# Designing a minibinder against a FeoA-like domain

A histidine stands on a helix of this target among leucine, valine and methionine side chains, a hydrogen-bonding ring in oily surroundings. Nearby lie strands with charged residues and a proline-bearing loop. The target is a ferrous iron transporter FeoA-like domain-containing protein, and the binder is a helical miniprotein of 87 residues.

Target sequence: MSVLSDLAVGESGVLVALELPESVQNHLMHMGFVPDAHVVALRRAPAGDPTVYGIDGMEIALRHETAAAIRVKPIDAVQTQDEPSQLAEAAR

Starting binder: SKAAEYDRLYEKIYRKMKESDDPKKVVLDFAKEMLNKVKSPKRRKQIKRLIKIIKAIPDEEKNPEIYFLILDNILFNVVNAAVFLNQ

Here is the predicted structure of the unmutated complex.
Amino acid sequence: MSVLSDLAVGESGVLVALELPESVQNHLMHMGFVPDAHVVALRRAPAGDPTVYGIDGMEIALRHETAAAIRVKPIDAVQTQDEPSQLAEAAR
Amino acid sequence: SKAAEYDRLYEKIYRKMKESDDPKKVVLDFAKEMLNKVKSPKRRKQIKRLIKIIKAIPDEEKNPEIYFLILDNILFNVVNAAVFLNQ
């Protein structure tokens, strides 16, 4: 299981669930954090936290603690891991 | 430093929210003030959307975490828009 805070800058995922208190979950859903939404980690705030995510054409800052409670399916991690394994088997 | 500026503004508004009997109004007023200072069309659009979202929070909402989350989102658009980022 992956969480939103696992995405490195430049990585993307598809939102699965928000495991947060109801009022926080509802607020985030108004910001576009809904199941099946595409989310990308864009950059960090100057203090190093929160991290800014791109979702629904907005840039939304979430603290690590909040992002760690949001489940995602990573897109880039799946493709990257599969290709290196196949190349290693074929090359040399 | 950019990190110090972010923290200074955060603590200022954070304290205002904790001392207020209406933290929703505190963050709403701050967002409107920042909208007057931010010039980037992209950042202005995001602050305007945040203002709409803040106005939609029920008055009976008691969880302060929502307002702390909103504060981070206002500040990121303000500090980032001022080009205080490294590089």
């Amino acid at each position: 299981m992956s969480v939103l805070s696992d995405l490195a800058v430049g990585e993307s995922g598809v939102l699965v669930a928000l495991e947060l208190p109801e009022s926080v979950q509802n607020h985030l859903m108004h910001m576009g954090f809904v199941p099946d939404a595409h989310v990308v980690a864009l950059r960090r705030a100057p203090a190093g936290d929160p991290t800014v995510y791109g979702i629904d054409g907005m840039e939304i800052a979430l603290r690590h603690e909040t992002a760690a409670a949001i489940r995602v399916k990573p897109i880039d991690a799946v493709q990257t891991q599969d290709e290196p394994s196949q190349l290693a088997e074929a090359a040399r | 430093s950019k990190a110090a500026e972010y923290d200074r503004l955060y603590e200022k508004i954070y304290r205002k929210m904790k001392e207020s009997d209406d933290p929703k109004k505190v963050v709403l007023d701050f967002a409107k003030e920042m909208l007057n200072k931010v010039k980037s069309p992209k950042r202005r659009k995001q602050i305007k959307r945040l203002i709409k979202i803040i106005k939609a929070i029920p008055d009976e909402e008691k969880n302060p975490e929502i307002y702390f989350l909103i504060l981070d989102n206002i500040l990121f658009n303000v500090v980032n828009a001022a080009v205080f980022l490294n590089q």

All structures and binding outcomes here come from computation, not measurement. Each mutant is built on and compared with the current lead, initially the starting binder. Mutations are always in the binder.

## 1. What does Arg49→Lys + Ile66→Phe do?

The pair is predicted to weaken binding greatly. In the lead, Arg49 on helix 3 forms a salt bridge and backbone hydrogen bond with target Asp56, while Ile66 on helix 4 rests against target Ser23, Val24 and His27. The mutant cannot be placed reliably, so its contacts are unknown.

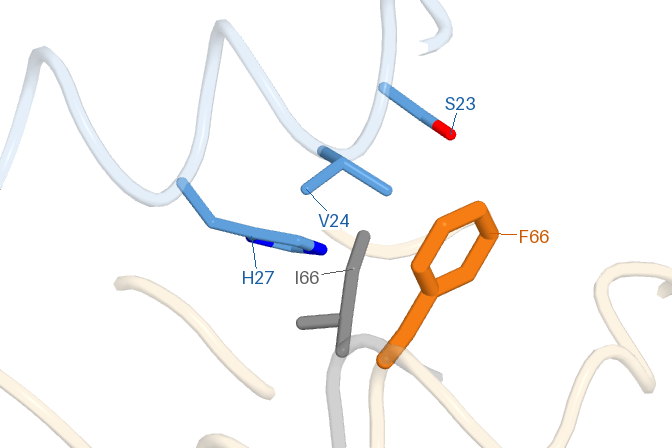
Ile66→Phe beside target Ser23, Val24 and His27, with the old side chain gray, the new one orange and target residues blue. Dashes in these pictures mark polar contacts in a single prediction; the description keeps to bonds found in a majority of the models.

## 2. How does Tyr10→His + Arg43→Ala fare?

It ranks far worse. Binder Tyr10, on helix 1, only grazes target Arg63, but binder Arg43, on helix 3, pairs with target Glu59. Alanine cannot make that salt bridge, although without a dependable model neither mutation can be singled out.

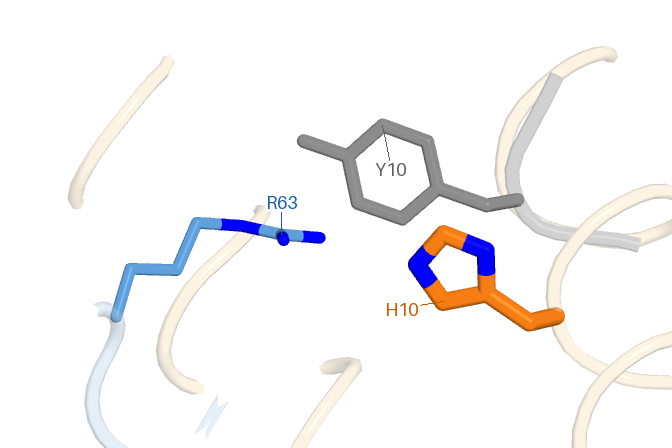
Tyr10→His near target Arg63.

## 3. What follows from Arg49→Leu + Ile53→Asn?

Predicted binding is about unchanged, and the lead stays. Leu49 gives up the bonds to target Asp56 but lies against Met31 and Met58, while binder residue 53, also on helix 3, moves from target Met31 to His27. New hydrophobic packing may offset the lost polar bonds.

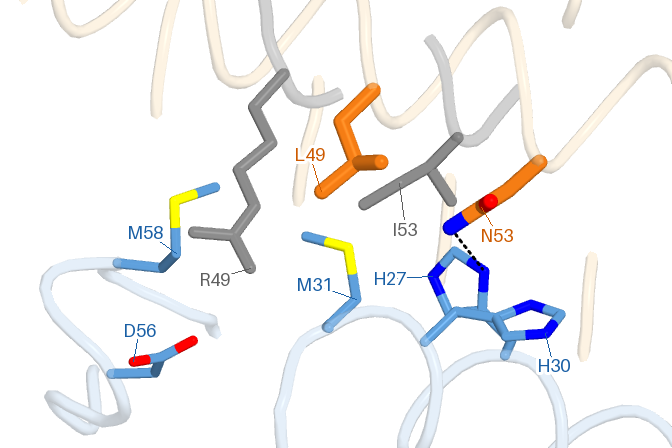
Arg49→Leu + Ile53→Asn with target His27, His30, Met31, Asp56 and Met58.

## 4. What is the effect of Asp72→Tyr?

This mutation is expected to reduce affinity. Asp72, on helix 4, touches target Pro50 and forms a salt bridge with Arg63. Tyrosine keeps Pro50 and reaches Ala61 but loses the bridge, and binder Arg43 also parts from target Glu59. Charge pairing appears more valuable here than extra surface.

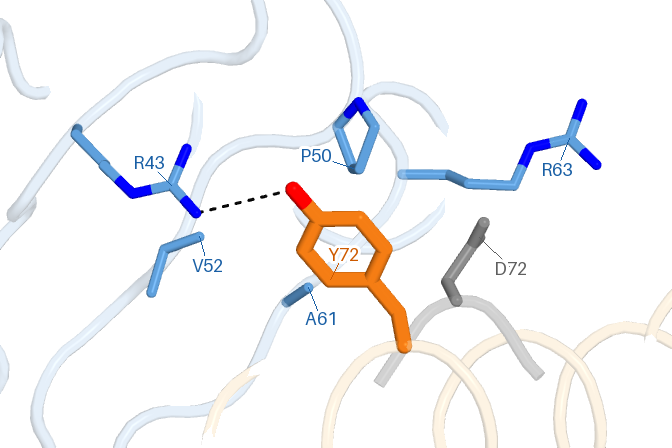
Asp72→Tyr with target Pro50, Ala61 and Arg63.

## 5. How does Gln46→Tyr + Asp72→Val compare?

The predicted effect is negative. On helix 3, Tyr46 retains glutamine's contacts with target Met58 and Glu59 and adds Ile60, but Val72 has no lasting partner. The binder shifts, and its Lys42 and Arg43 let go of target Glu59. Losing Asp72 may again contribute.

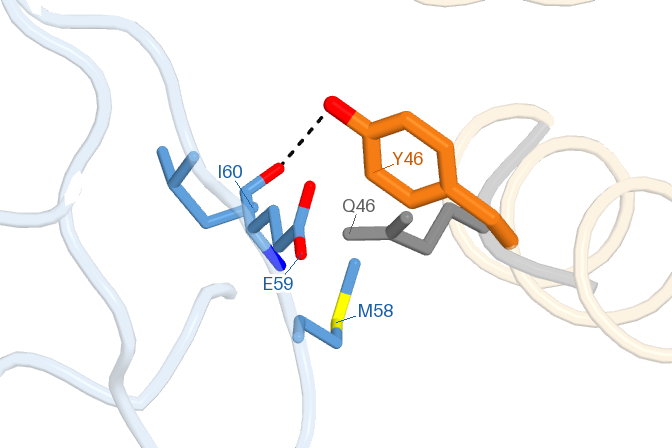
Gln46→Tyr against target Met58, Glu59 and Ile60.

## 6. What happens with Tyr6→Phe + Leu50→Phe?

The mutant ranks worse. Tyr6 on helix 1 just brushes target Pro50, and Leu50 on helix 3 does the same to Met31. These faint contacts do not explain the result, and the mutant yields no trustworthy binding arrangement.

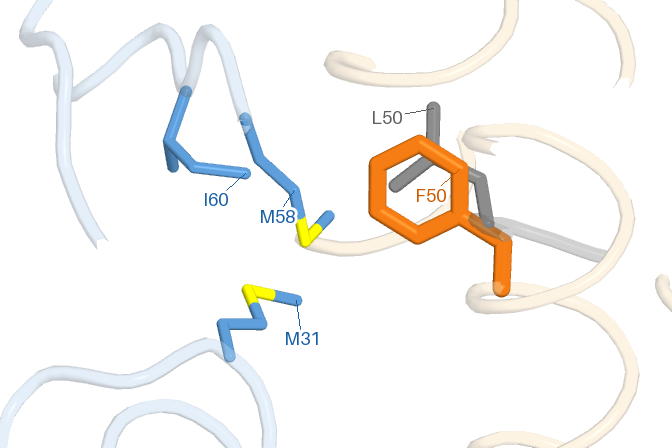
Leu50→Phe near target Met31, Met58 and Ile60.

## 7. What does Asn63→Gly do?

Binding is predicted to weaken. Asn63, in the loop before helix 4, hydrogen-bonds to target Ser23, which glycine hardly reaches. Binder Gln46 and Arg49 also lose hydrogen bonds to the target backbone, suggesting that this loop residue helps seat the wider interface.

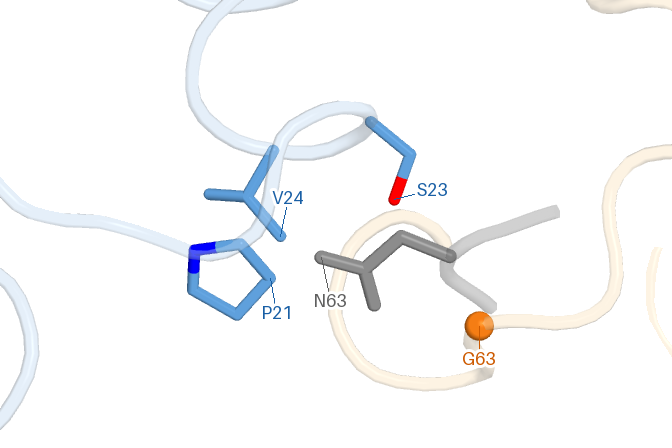
Asn63→Gly beside target Pro21, Ser23 and Val24.

## 8. How does Leu69→Ile fare?

It ranks about level with the lead, which is retained. Leu69, on helix 4, nestles against target Leu28, Met31 and Leu62, whereas isoleucine keeps only Met31. Leucine's fuller packing seems to add little.

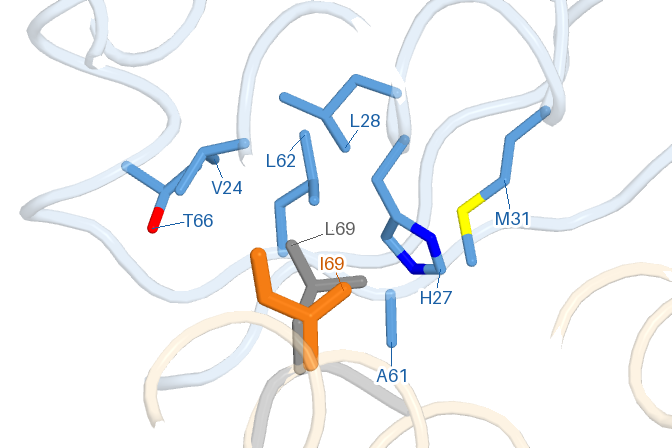
Leu69→Ile facing target Leu28, Met31 and Leu62.

## 9. What comes of Glu61→Pro + Leu69→Glu?

Little change in affinity is expected, so the lead stands. The binder's loop residue 61 loses a faint touch on target Ser23, and Glu69 leaves the hydrophobic patch, merely skimming Val24. The binder slides, and its Asn73 and Ile74 meet target His27, perhaps compensating.

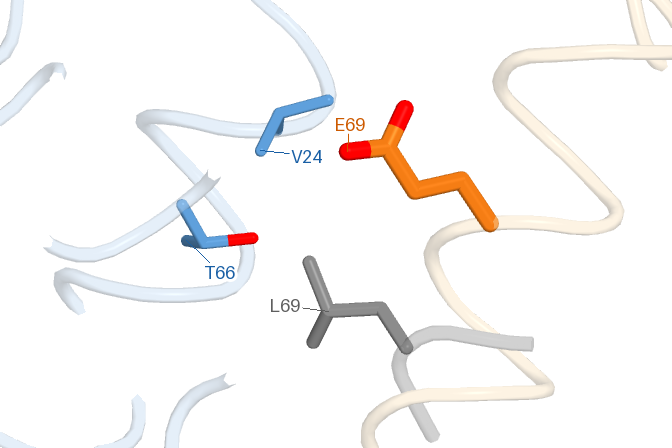
Leu69→Glu near target Val24 and Thr66, with the old binder overlaid on the new pose.

## 10. What is the effect of Ile66→Val + Leu69→Gln?

These mutations are expected to enhance affinity, and the mutant becomes the current lead. Val66 preserves isoleucine's contacts with target Ser23, Val24 and His27. Gln69 still lies against target Leu28 and Met31 and adds a hydrogen bond to His27. A neutral amide plausibly suits this border between polar and oily surface, though neither mutation is tested alone.

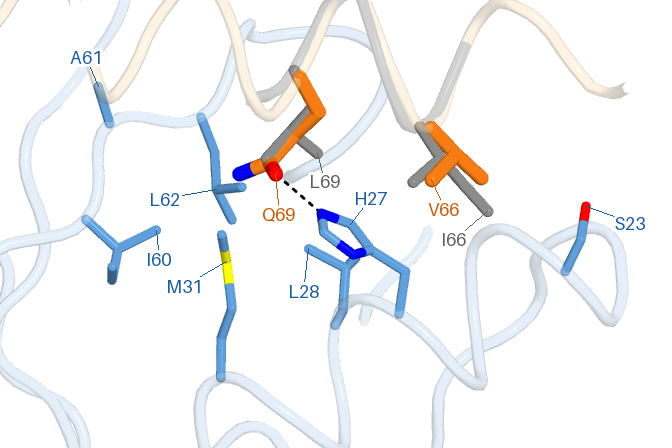
Ile66→Val + Leu69→Gln with target Ser23, His27, Leu28 and Met31, the old binder overlaid on the new pose.

## 11. How does Phe76→Ile compare?

The predicted effect is positive, and Ile76 is carried forward. On helix 4, phenylalanine leans on target Arg43 and Val52, while isoleucine meets Val52, Glu59 and Ala61. The smaller, branched side chain probably fits these strands more closely.

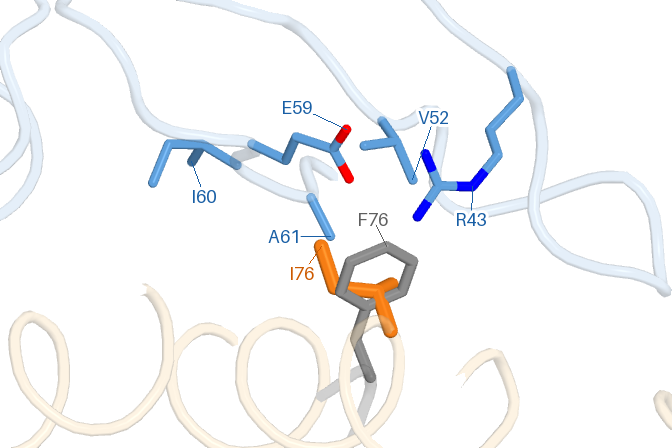
Phe76→Ile against target Arg43, Val52, Glu59 and Ala61.

## 12. What does Ile53→Phe + Asn73→Ser do?

The pair is predicted to strengthen binding, and both mutations join the current lead. Phe53 keeps target Met31 and Met58 and extends to His30; aromatic rings generally pack well against methionine. On helix 4, Ser73 sheds asparagine's packing but preserves its hydrogen bond to the backbone of target Ala61. Binder Tyr6 also gains target Ala45. Either mutation, or both, could be responsible.

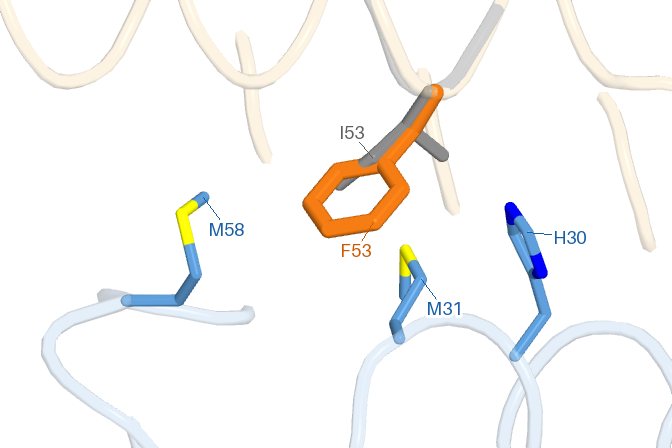
Ile53→Phe with target His30, Met31 and Met58, the old binder overlaid on the new pose.

## 13. What happens with Gln46→Met + Leu50→Phe?

A large reduction in affinity is expected. In the lead, Gln46 hydrogen-bonds to the backbone of target Gly57 and Glu59, and Leu50 touches Met58. Methionine cannot replace those bonds and phenylalanine may be too bulky, but no reliable complex emerges to check either idea.

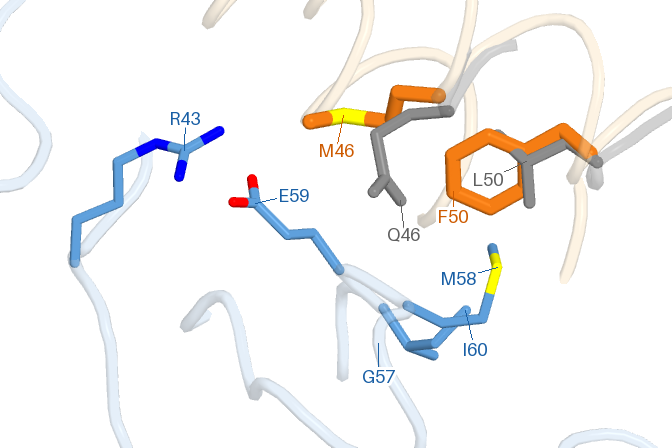
Gln46→Met + Leu50→Phe near target Gly57, Met58 and Glu59, with the mutant overlaid on the earlier design's pose.

## 14. How does Arg49→Tyr + Val66→Leu fare?

This mutant ranks worse. Tyr49 keeps target Met58 but drops arginine's backbone hydrogen bonds to Asp56 and Gly57. Leu66 trades target Ser23 for Val24, and binder Gln69 loses its bond to target His27. Since an earlier mutant tolerates losing Arg49, the disturbance around the histidine may matter more.

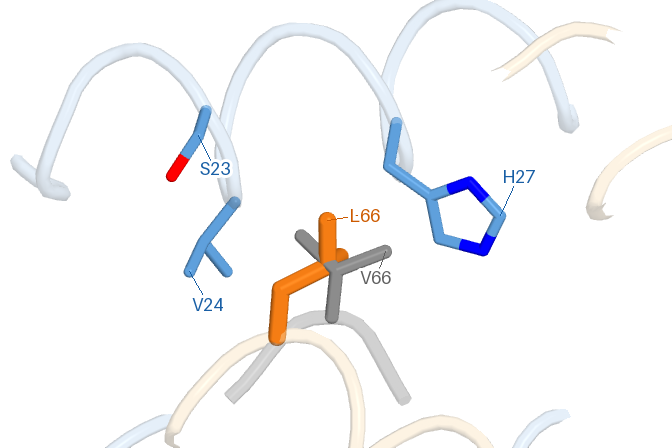
Val66→Leu beside target Ser23, Val24 and His27.

## 15. What follows from Ile57→Tyr + Asn80→Asp?

Binding is predicted to weaken sharply. Both mutations lie in binder loops and add contacts: Tyr57 presses on target His27, which isoleucine only grazes, and Asp80 pairs with target Arg43, where asparagine has no steady partner. Binder Gln69 loses target Leu28, but the contacts do not account for so large a drop.

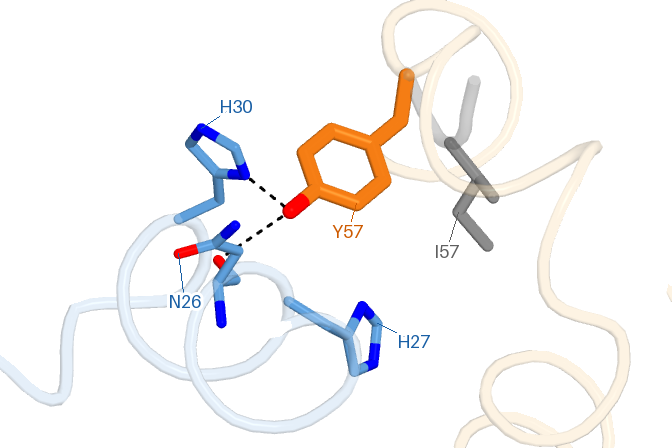
Ile57→Tyr near target Asn26, His27 and His30.

## 16. What is the effect of Ala56→Ile + Val66→Ser?

The predicted effect is strongly negative. Binder residue 56, on helix 3, touches target His30 either way. Ser66, however, lacks valine's hold on target Ser23 and His27, and the binder adopts a different orientation. A small polar group may be too little to anchor this spot.

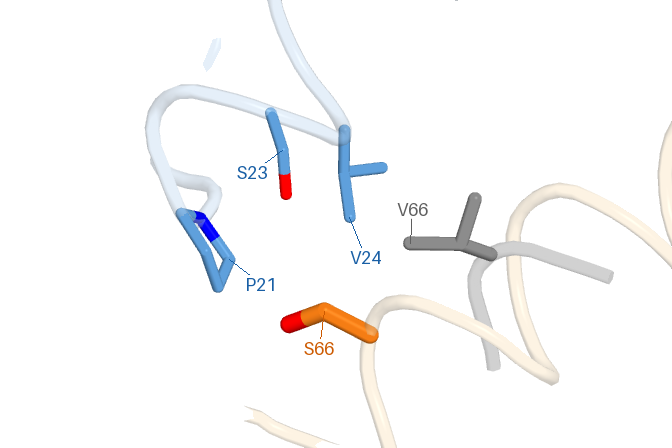
Val66→Ser near target Pro21, Ser23 and Val24, with the old binder overlaid on the new pose.

## 17. What does Ile70→Asn + Ser73→Leu do?

It ranks far worse. On helix 4, Asn70 replaces packing on target His27 with hydrogen bonds to His27 and Ser23. Leu73 reaches target Leu28 and Met31 but forfeits the Ala61 backbone bond. The binder shifts, and helix 1 loses contacts with target residues 45 to 47, losses that apparently outweigh the gains.

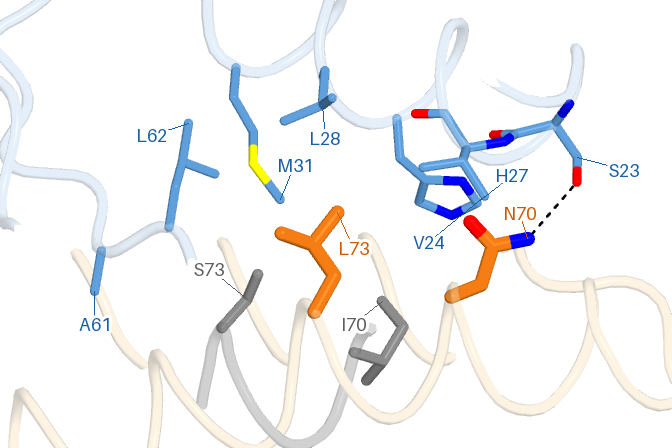
Ile70→Asn + Ser73→Leu with target Ser23, His27, Met31 and Ala61, the old binder overlaid on the new pose.

## 18. How does Val66→Phe + Asp72→Tyr compare?

The pair is expected to reduce affinity substantially. Phe66 swaps target Ser23 for Val24, and Tyr72 again sacrifices the Arg63 salt bridge. The binder moves, and its Lys2 and Ala3 leave target Pro46. Both mutations also appear in earlier mutants that rank worse.

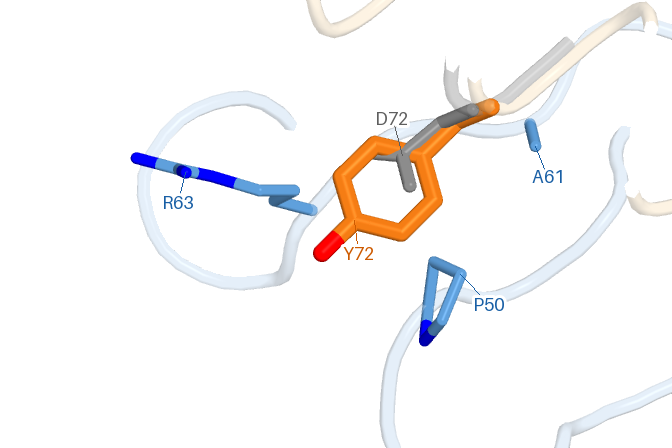
Asp72→Tyr with target Pro50, Ala61 and Arg63.

## What this target wants from a binder

The best design is mutant 12, carrying Ile53→Phe + Ile66→Val + Leu69→Gln + Asn73→Ser + Phe76→Ile. It ranks far better than the starting binder, and its interface is predicted with confidence.

Final binder: SKAAEYDRLYEKIYRKMKESDDPKKVVLDFAKEMLNKVKSPKRRKQIKRLIKFIKAIPDEEKNPEVYFQILDSILINVVNAAVFLNQ

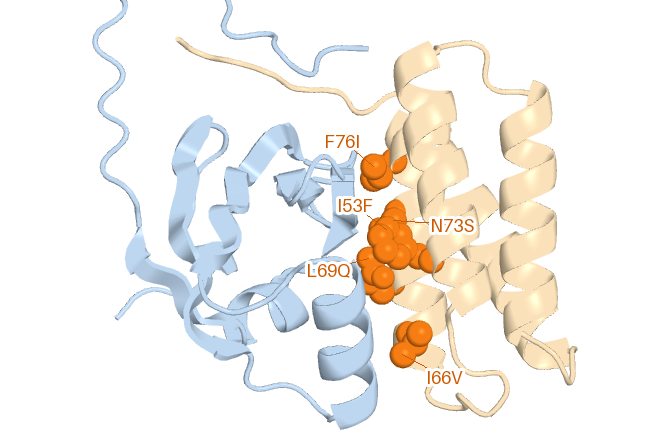
The final complex, with the target pale blue, the binder pale orange and side chains that differ from the start as orange spheres.

Along the target helix, the predictions favor a compact, branched hydrophobe at binder position 66, isoleucine at 70 and a glutamine at 69 that hydrogen-bonds to target His27. Binder Asn63 holds target Ser23, and an aromatic ring at 53 covers target His30, Met31 and Met58.

On the strands, they favor binder Ile76 over target Val52 and Ala61, with Gln46 and Ser73 bonding to the target backbone. Charges are complementary: binder Asp72 meets target Arg63, and binder Lys42 and Arg43 meet target Glu59. Helix 1 rests on the loop around target Pro46.

The predictions disfavor tyrosine at binder position 72 and glycine at 63, each tested alone. Evidence from paired mutations also argues against phenylalanine at 50, leucine, phenylalanine or serine at 66, and leucine at 73. Added contacts are not enough in these models, particularly when they come with a shift in the binder's position.